# Swapping antibody residues against zinc finger protein 346

The target is zinc finger protein 346 from Hymenochirus, possibly a single domain of it: MADAFGSCGTAELPVGKEAVNRLIKENKHIFSDSQCKVCSAVLISESQKLAHYQSRKHANKYRRYMEIHQGEDFGLPKKLKTVS

The starting binder is an antibody Fv: VH: QVQLQESGPGLVKPSETLSLTCTVSGGSISGSDYHWGWIRQPPGKGLEWIGSIYHKENPNYNPSLKSRVTISVDTSKNQFSLKMNSMTAADTAVYYCARIGLIYDEDDNYARPGSFDYWGQGTLVTVSS VL: QSALTQPPSVSGAPGQRVAISCTGSSADDDDYGDIHWYQQLPRTAPKLLIYGGNKRPSGVPDRFSGSQSGTSASLVITGLQPEDEADYFCQSLDDIFFKLVFGTGTKVTVL

The site combines target loops, including the stretch from S34 to I44, with helical residues such as H52, K57, K61, R64 and Y65. Antibody residues carry H: (heavy) or L: (light), target residues have no prefix, and numbering is sequential along each chain.

All structures and binding effects here are computed, and none is measured. Each mutant is made from, and compared with, the best design so far, called the incumbent.

## L:F97S

L:F97, in CDR-L3, packs against Y65. With serine there, predicted binding is weaker. No reliable pose emerges, but so small and polar a side chain probably cannot replace the ring's packing.

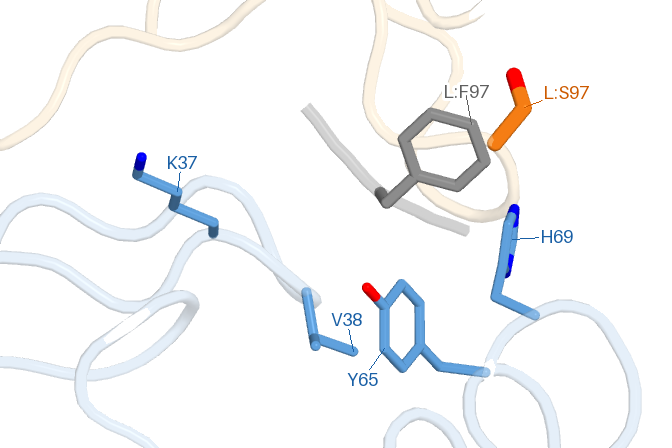
L:F97S laid onto the earlier pose near K37, V38 and Y65, with the old side chain gray, the new one orange and target residues blue. In every panel, a dashed line is a polar contact in that particular model; only those that persist from model to model count as bonds in the text.

## L:F97V

Valine replaces the same ring beside Y65, keeping the position hydrophobic. This swap is expected to hurt too. The pose is again uncertain, though the result suggests that hydrophobicity alone is insufficient.

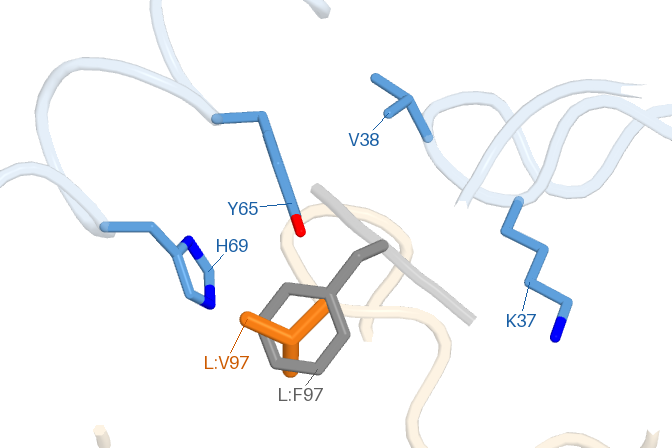
L:F97V near K37, V38, Y65 and H69.

## H:Y110W and L:F98I

H:Y110, in CDR-H3, rests on A41, while L:F98 packs on K37 and S40 and forms a backbone hydrogen bond with K37. Predicted affinity hardly changes, so the incumbent stays. Tryptophan extends to L43, A51 and H52, and isoleucine sits against Q35 and S40. Both swaps may be tolerated, or their effects may cancel.

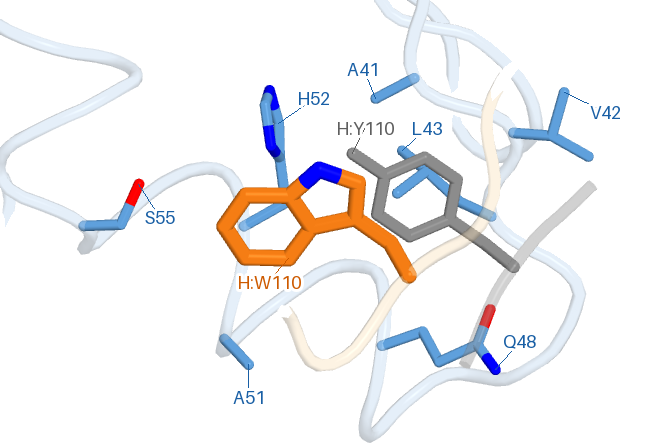
H:Y110W near A41, L43, A51 and H52.

## H:A111Y and H:R112T

In CDR-H3, H:A111 pairs its backbone with that of V42, and H:R112 only grazes C39, S40 and A41. The two swaps are expected to enhance affinity, and this mutant becomes the incumbent. Tyrosine keeps the backbone bond and packs on V42 and I44, while threonine stays peripheral. Covering those hydrophobic residues is a plausible cause, though neither swap is tried alone.

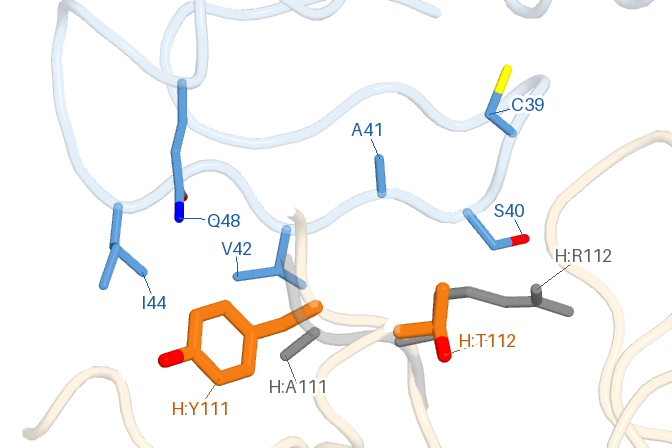
H:A111Y and H:R112T near C39, S40, V42 and I44.

## L:D30E

L:D30, in CDR-L1, has no stable contact with the target. Lengthening it leaves predicted binding essentially unchanged. Glutamate keeps the charge and finds no lasting partner either, and the swap is not kept.

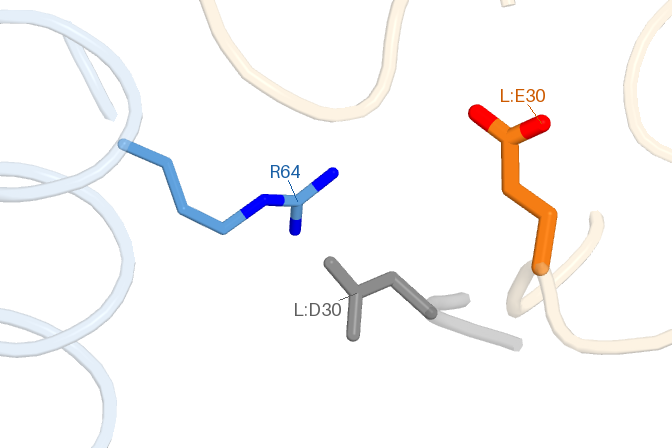
L:D30E near R64.

## H:P113N and L:D95L

H:P113 lies against S40. In the incumbent, CDR-L3's L:D95 forms salt bridges with K61 and R64 and a backbone hydrogen bond to K61. Together the swaps are predicted to impair binding.

The pose shifts: asparagine meets V42, leucine barely reaches K37 and S40, and CDR-H2 loses contacts with Q35, K37 and V42. New contacts, including an L:D30 salt bridge to K61, apparently fail to compensate. Losing the charge or the proline's rigidity could be responsible.

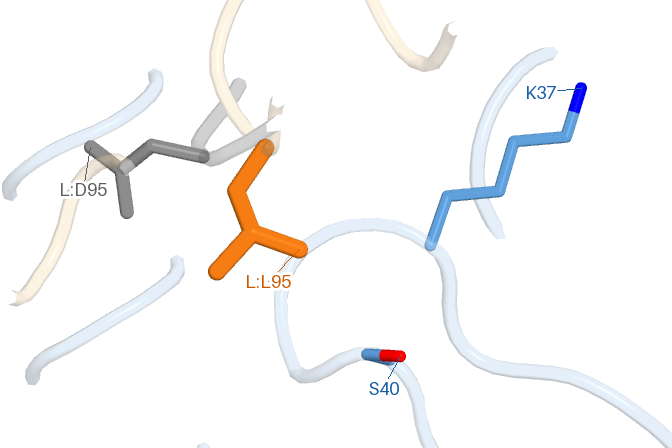
L:D95L near K37 and S40, with the old binder laid onto the new pose.

## H:P113V and L:F98W

These swaps replace the proline beside S40 and the phenylalanine against K37 and S40. Predicted affinity is much lower, and no convincing pose forms. Tryptophan may crowd the target loop, or valine may loosen CDR-H3.

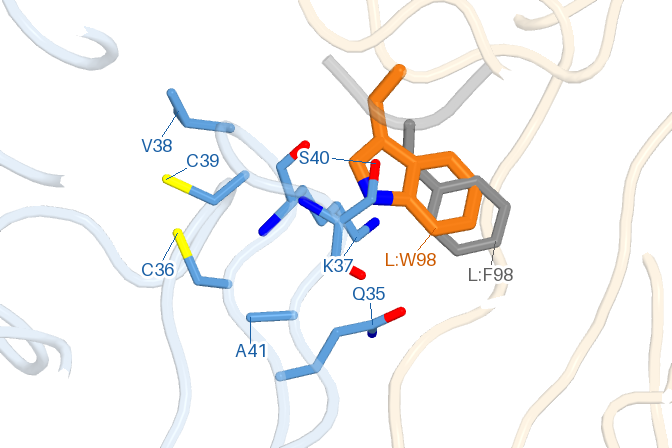
L:F98W laid onto the earlier pose near Q35, K37 and S40.

## L:D30E and L:D95L

L:D30 lacks a steady partner, whereas L:D95 pairs with K61 and R64. The combination is expected to reduce affinity, and its pose is unresolved. Since L:D30E alone is neutral, suspicion falls on leucine, which cannot form salt bridges.

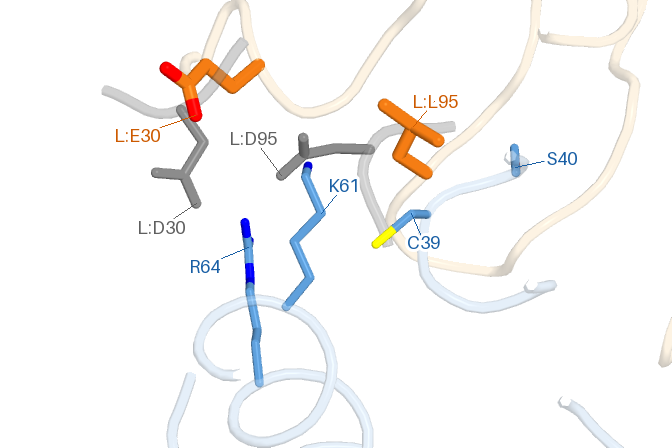
L:D95L and L:D30E near S40, K61 and R64.

## H:Y110R

H:Y110 now packs on A41 and H52. Arginine makes predicted binding far weaker. Without a dependable pose the cause is uncertain, but the swap removes an aromatic ring and brings positive charge to a site rich in lysine.

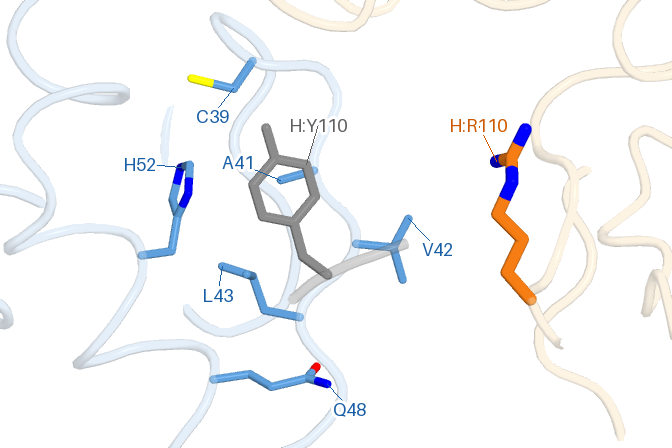
H:Y110R laid onto the earlier pose near A41, L43 and H52.

## L:D28Q

L:D28, in CDR-L1, makes a salt bridge with R64. Neutralizing it is expected to make little difference, so the incumbent stands. Glutamine still leans on R64, although L:F97 loses a backbone bond to V38. This salt bridge seems dispensable.

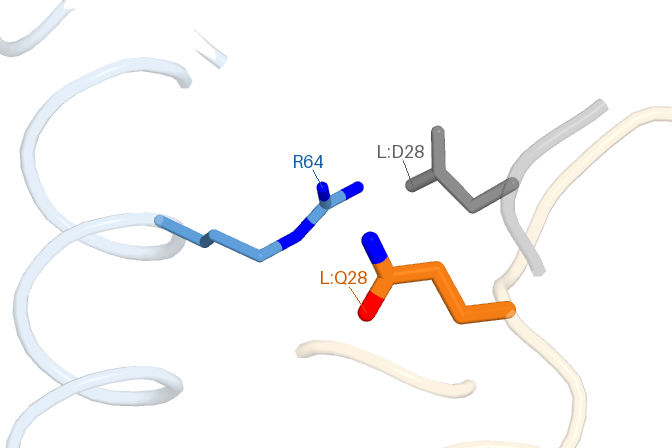
L:D28Q beside R64.

## H:N109T

H:N109, in CDR-H3, only brushes Q48 in the incumbent. With threonine, predicted affinity is lower. The local contact stays faint and does not explain this. Elsewhere, L:F97 loses its packing on I30 and L:F98 its packing on K37, hinting at an indirect effect.

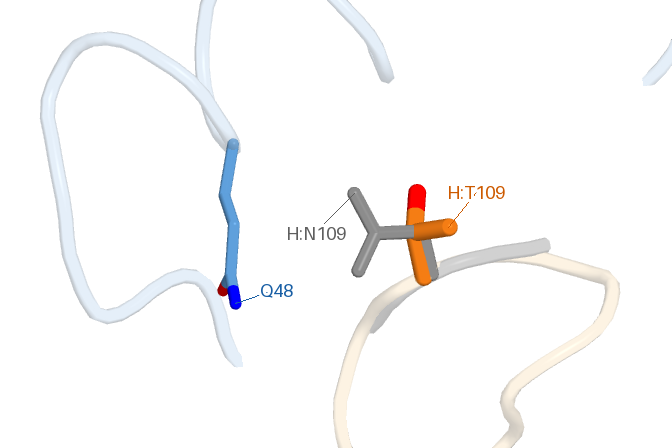
H:N109T beside Q48.

## L:F98M

L:F98 packs on K37 and S40 and bonds to the K37 backbone. Methionine is predicted to improve binding and joins the incumbent.

It packs on Q35, S40 and A41 and makes a backbone hydrogen bond to S40. L:F97 takes over the K37 backbone bond and L:I96 meets V38, while H:P113 loses S40 and L:D95 loses its R64 salt bridge and K61 hydrogen bond. A flexible, unbranched side chain may let CDR-L3 settle better against the target loop.

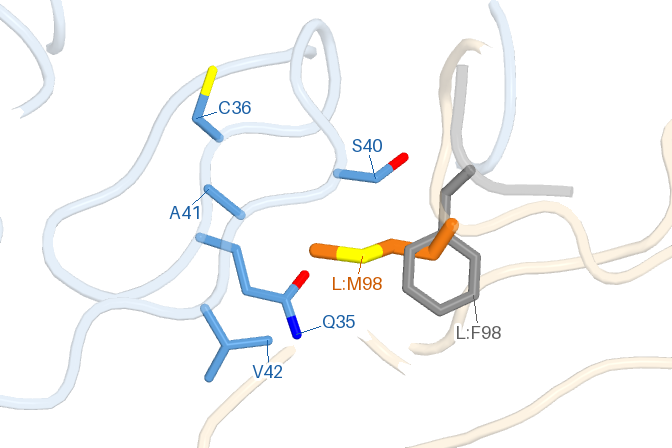
L:F98M near Q35, S40 and A41, with the old binder laid onto the new pose.

## H:Y110R and L:D30Y

Here H:Y110 packs on A41 and L43 and hydrogen-bonds to K57, while L:D30 has no regular partner. This pair is expected to hurt badly. Arginine retains only A41, and the new tyrosine makes no stable contact. Given its earlier result alone, H:Y110R is the likely cause.

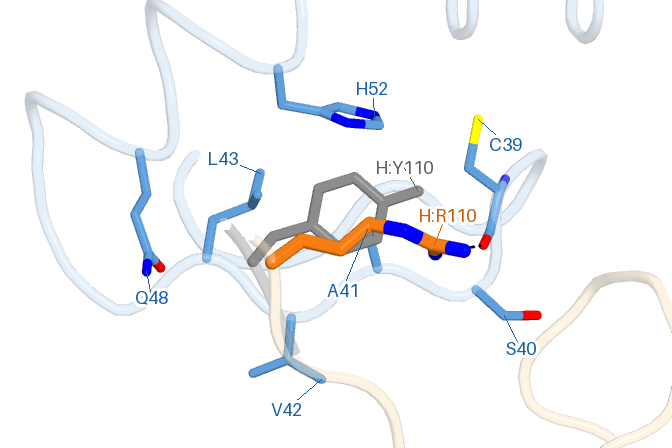
H:Y110R near A41, L43 and H52.

## L:D31R and L:F97I

L:D31, in CDR-L1, no longer has its initial salt bridge with K61. L:F97 packs among I30, K37, Y65 and F74 and bonds to the K37 backbone. Predicted binding is much weaker after these swaps, with no credible pose. Losing the ring fits the earlier results at L:F97, and reversing a charge near a basic helix may add to the cost.

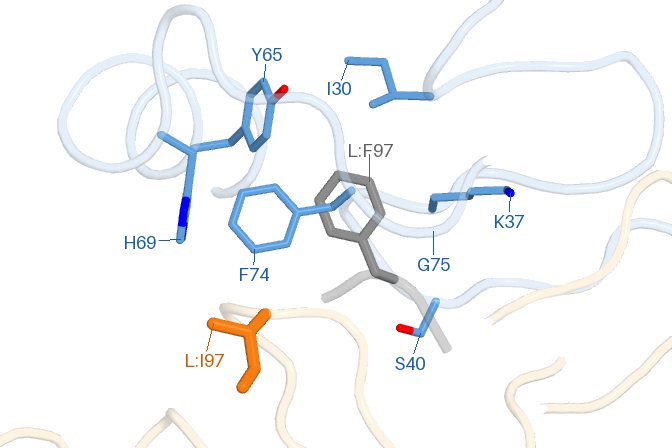
L:F97I laid onto the earlier pose near I30, K37, Y65 and F74.

## H:L102D and L:D28G

H:L102, in CDR-H3, packs on V42, and L:D28 now scarcely reaches R64. The mutant is expected to reduce affinity sharply, and its pose cannot be trusted. Placing a charge against hydrophobic V42 is the likelier problem, although glycine could also disturb CDR-L1.

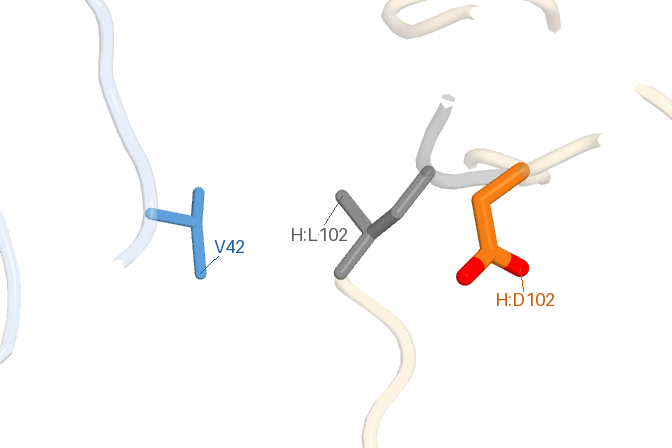
H:L102D laid onto the earlier pose beside V42.

## H:N58D and L:D29G

H:N58, in CDR-H2, grazes K37, and L:D29, in CDR-L1, no longer holds its initial partner R64. Predicted affinity is higher, and both swaps enter the incumbent. The contacts do not explain why: aspartate still only grazes K37, glycine has no steady partner, and L:F97 loses F74. Attraction to the lysine or a more relaxed CDR-L1 might contribute.

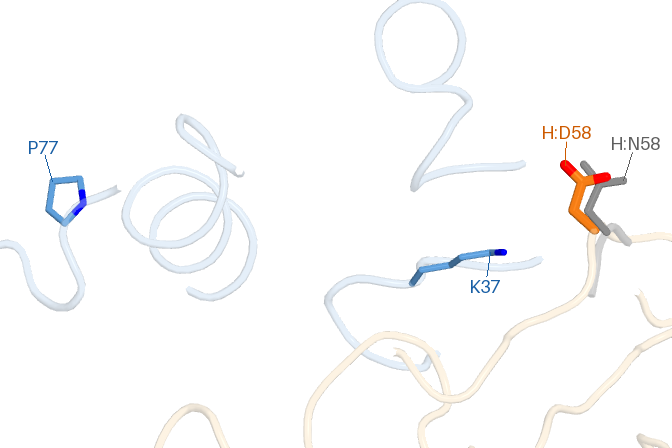
H:N58D near K37 and P77.

## L:F97Y

L:F97 packs on I30, K37 and Y65, with backbone hydrogen bonds to K37 and S40. Adding a hydroxyl is predicted to impair binding. Tyrosine keeps the K37 backbone bond and both packs on and hydrogen-bonds to Y65, but loses the I30 and K37 packing and the S40 bond. The hydroxyl may pull the ring out of its best position.

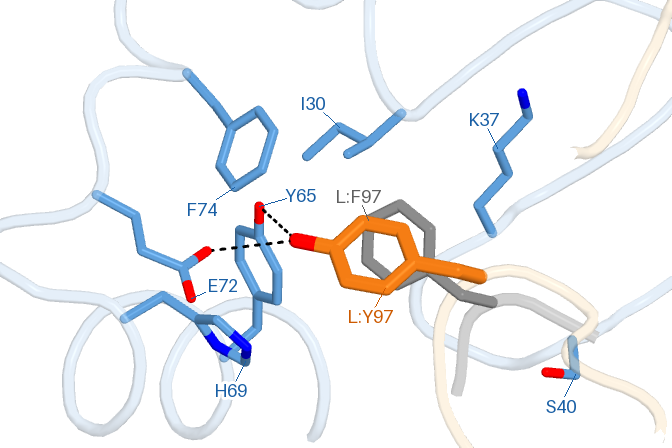
L:F97Y near I30, K37, S40 and Y65.

## The final design

The best design carries H:N58D, H:A111Y, H:R112T, L:D29G and L:F98M. Its predicted binding is far stronger than that of the start, with moderate confidence in the modelled interface.

Its sequence is: VH: QVQLQESGPGLVKPSETLSLTCTVSGGSISGSDYHWGWIRQPPGKGLEWIGSIYHKEDPNYNPSLKSRVTISVDTSKNQFSLKMNSMTAADTAVYYCARIGLIYDEDDNYYTPGSFDYWGQGTLVTVSS VL: QSALTQPPSVSGAPGQRVAISCTGSSADGDDYGDIHWYQQLPRTAPKLLIYGGNKRPSGVPDRFSGSQSGTSASLVITGLQPEDEADYFCQSLDDIFMKLVFGTGTKVTVL

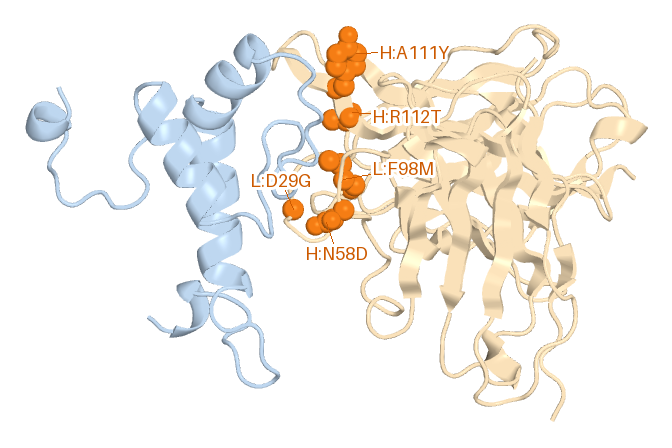
The final complex, with the target pale blue, the binder pale orange and side chains that differ from the start as orange spheres.

## What this target wants

The predictions favor hydrophobic packing and backbone hydrogen bonds along the target loop from Q35 to I44. Phenylalanine at L:97, against I30, K37 and Y65, outperforms every replacement tried. Methionine suits L:98, beside Q35 and S40. In CDR-H3, the favored arrangement is an aromatic ring at H:110 over A41 and H52, tyrosine at H:111 over V42 and I44, and leucine at H:102 against V42, though the last two are only varied in pairs of swaps.

Acidic residues complement the target's basic side chains. L:D95 pairs with K61 and appears worth keeping, while the charge at L:28 seems optional. The H:D108 salt bridge to K57 and the hydrogen bonds from H:E57 to S32 and S34 and from H:N60 to K37 persist but are untested.

The predictions argue against arginine at H:110, threonine at H:109 and smaller or more polar residues at L:97. On the weaker evidence of paired swaps, they also disfavor leucine at L:95, aspartate at H:102, tryptophan at L:98, arginine at L:31 and replacing H:P113.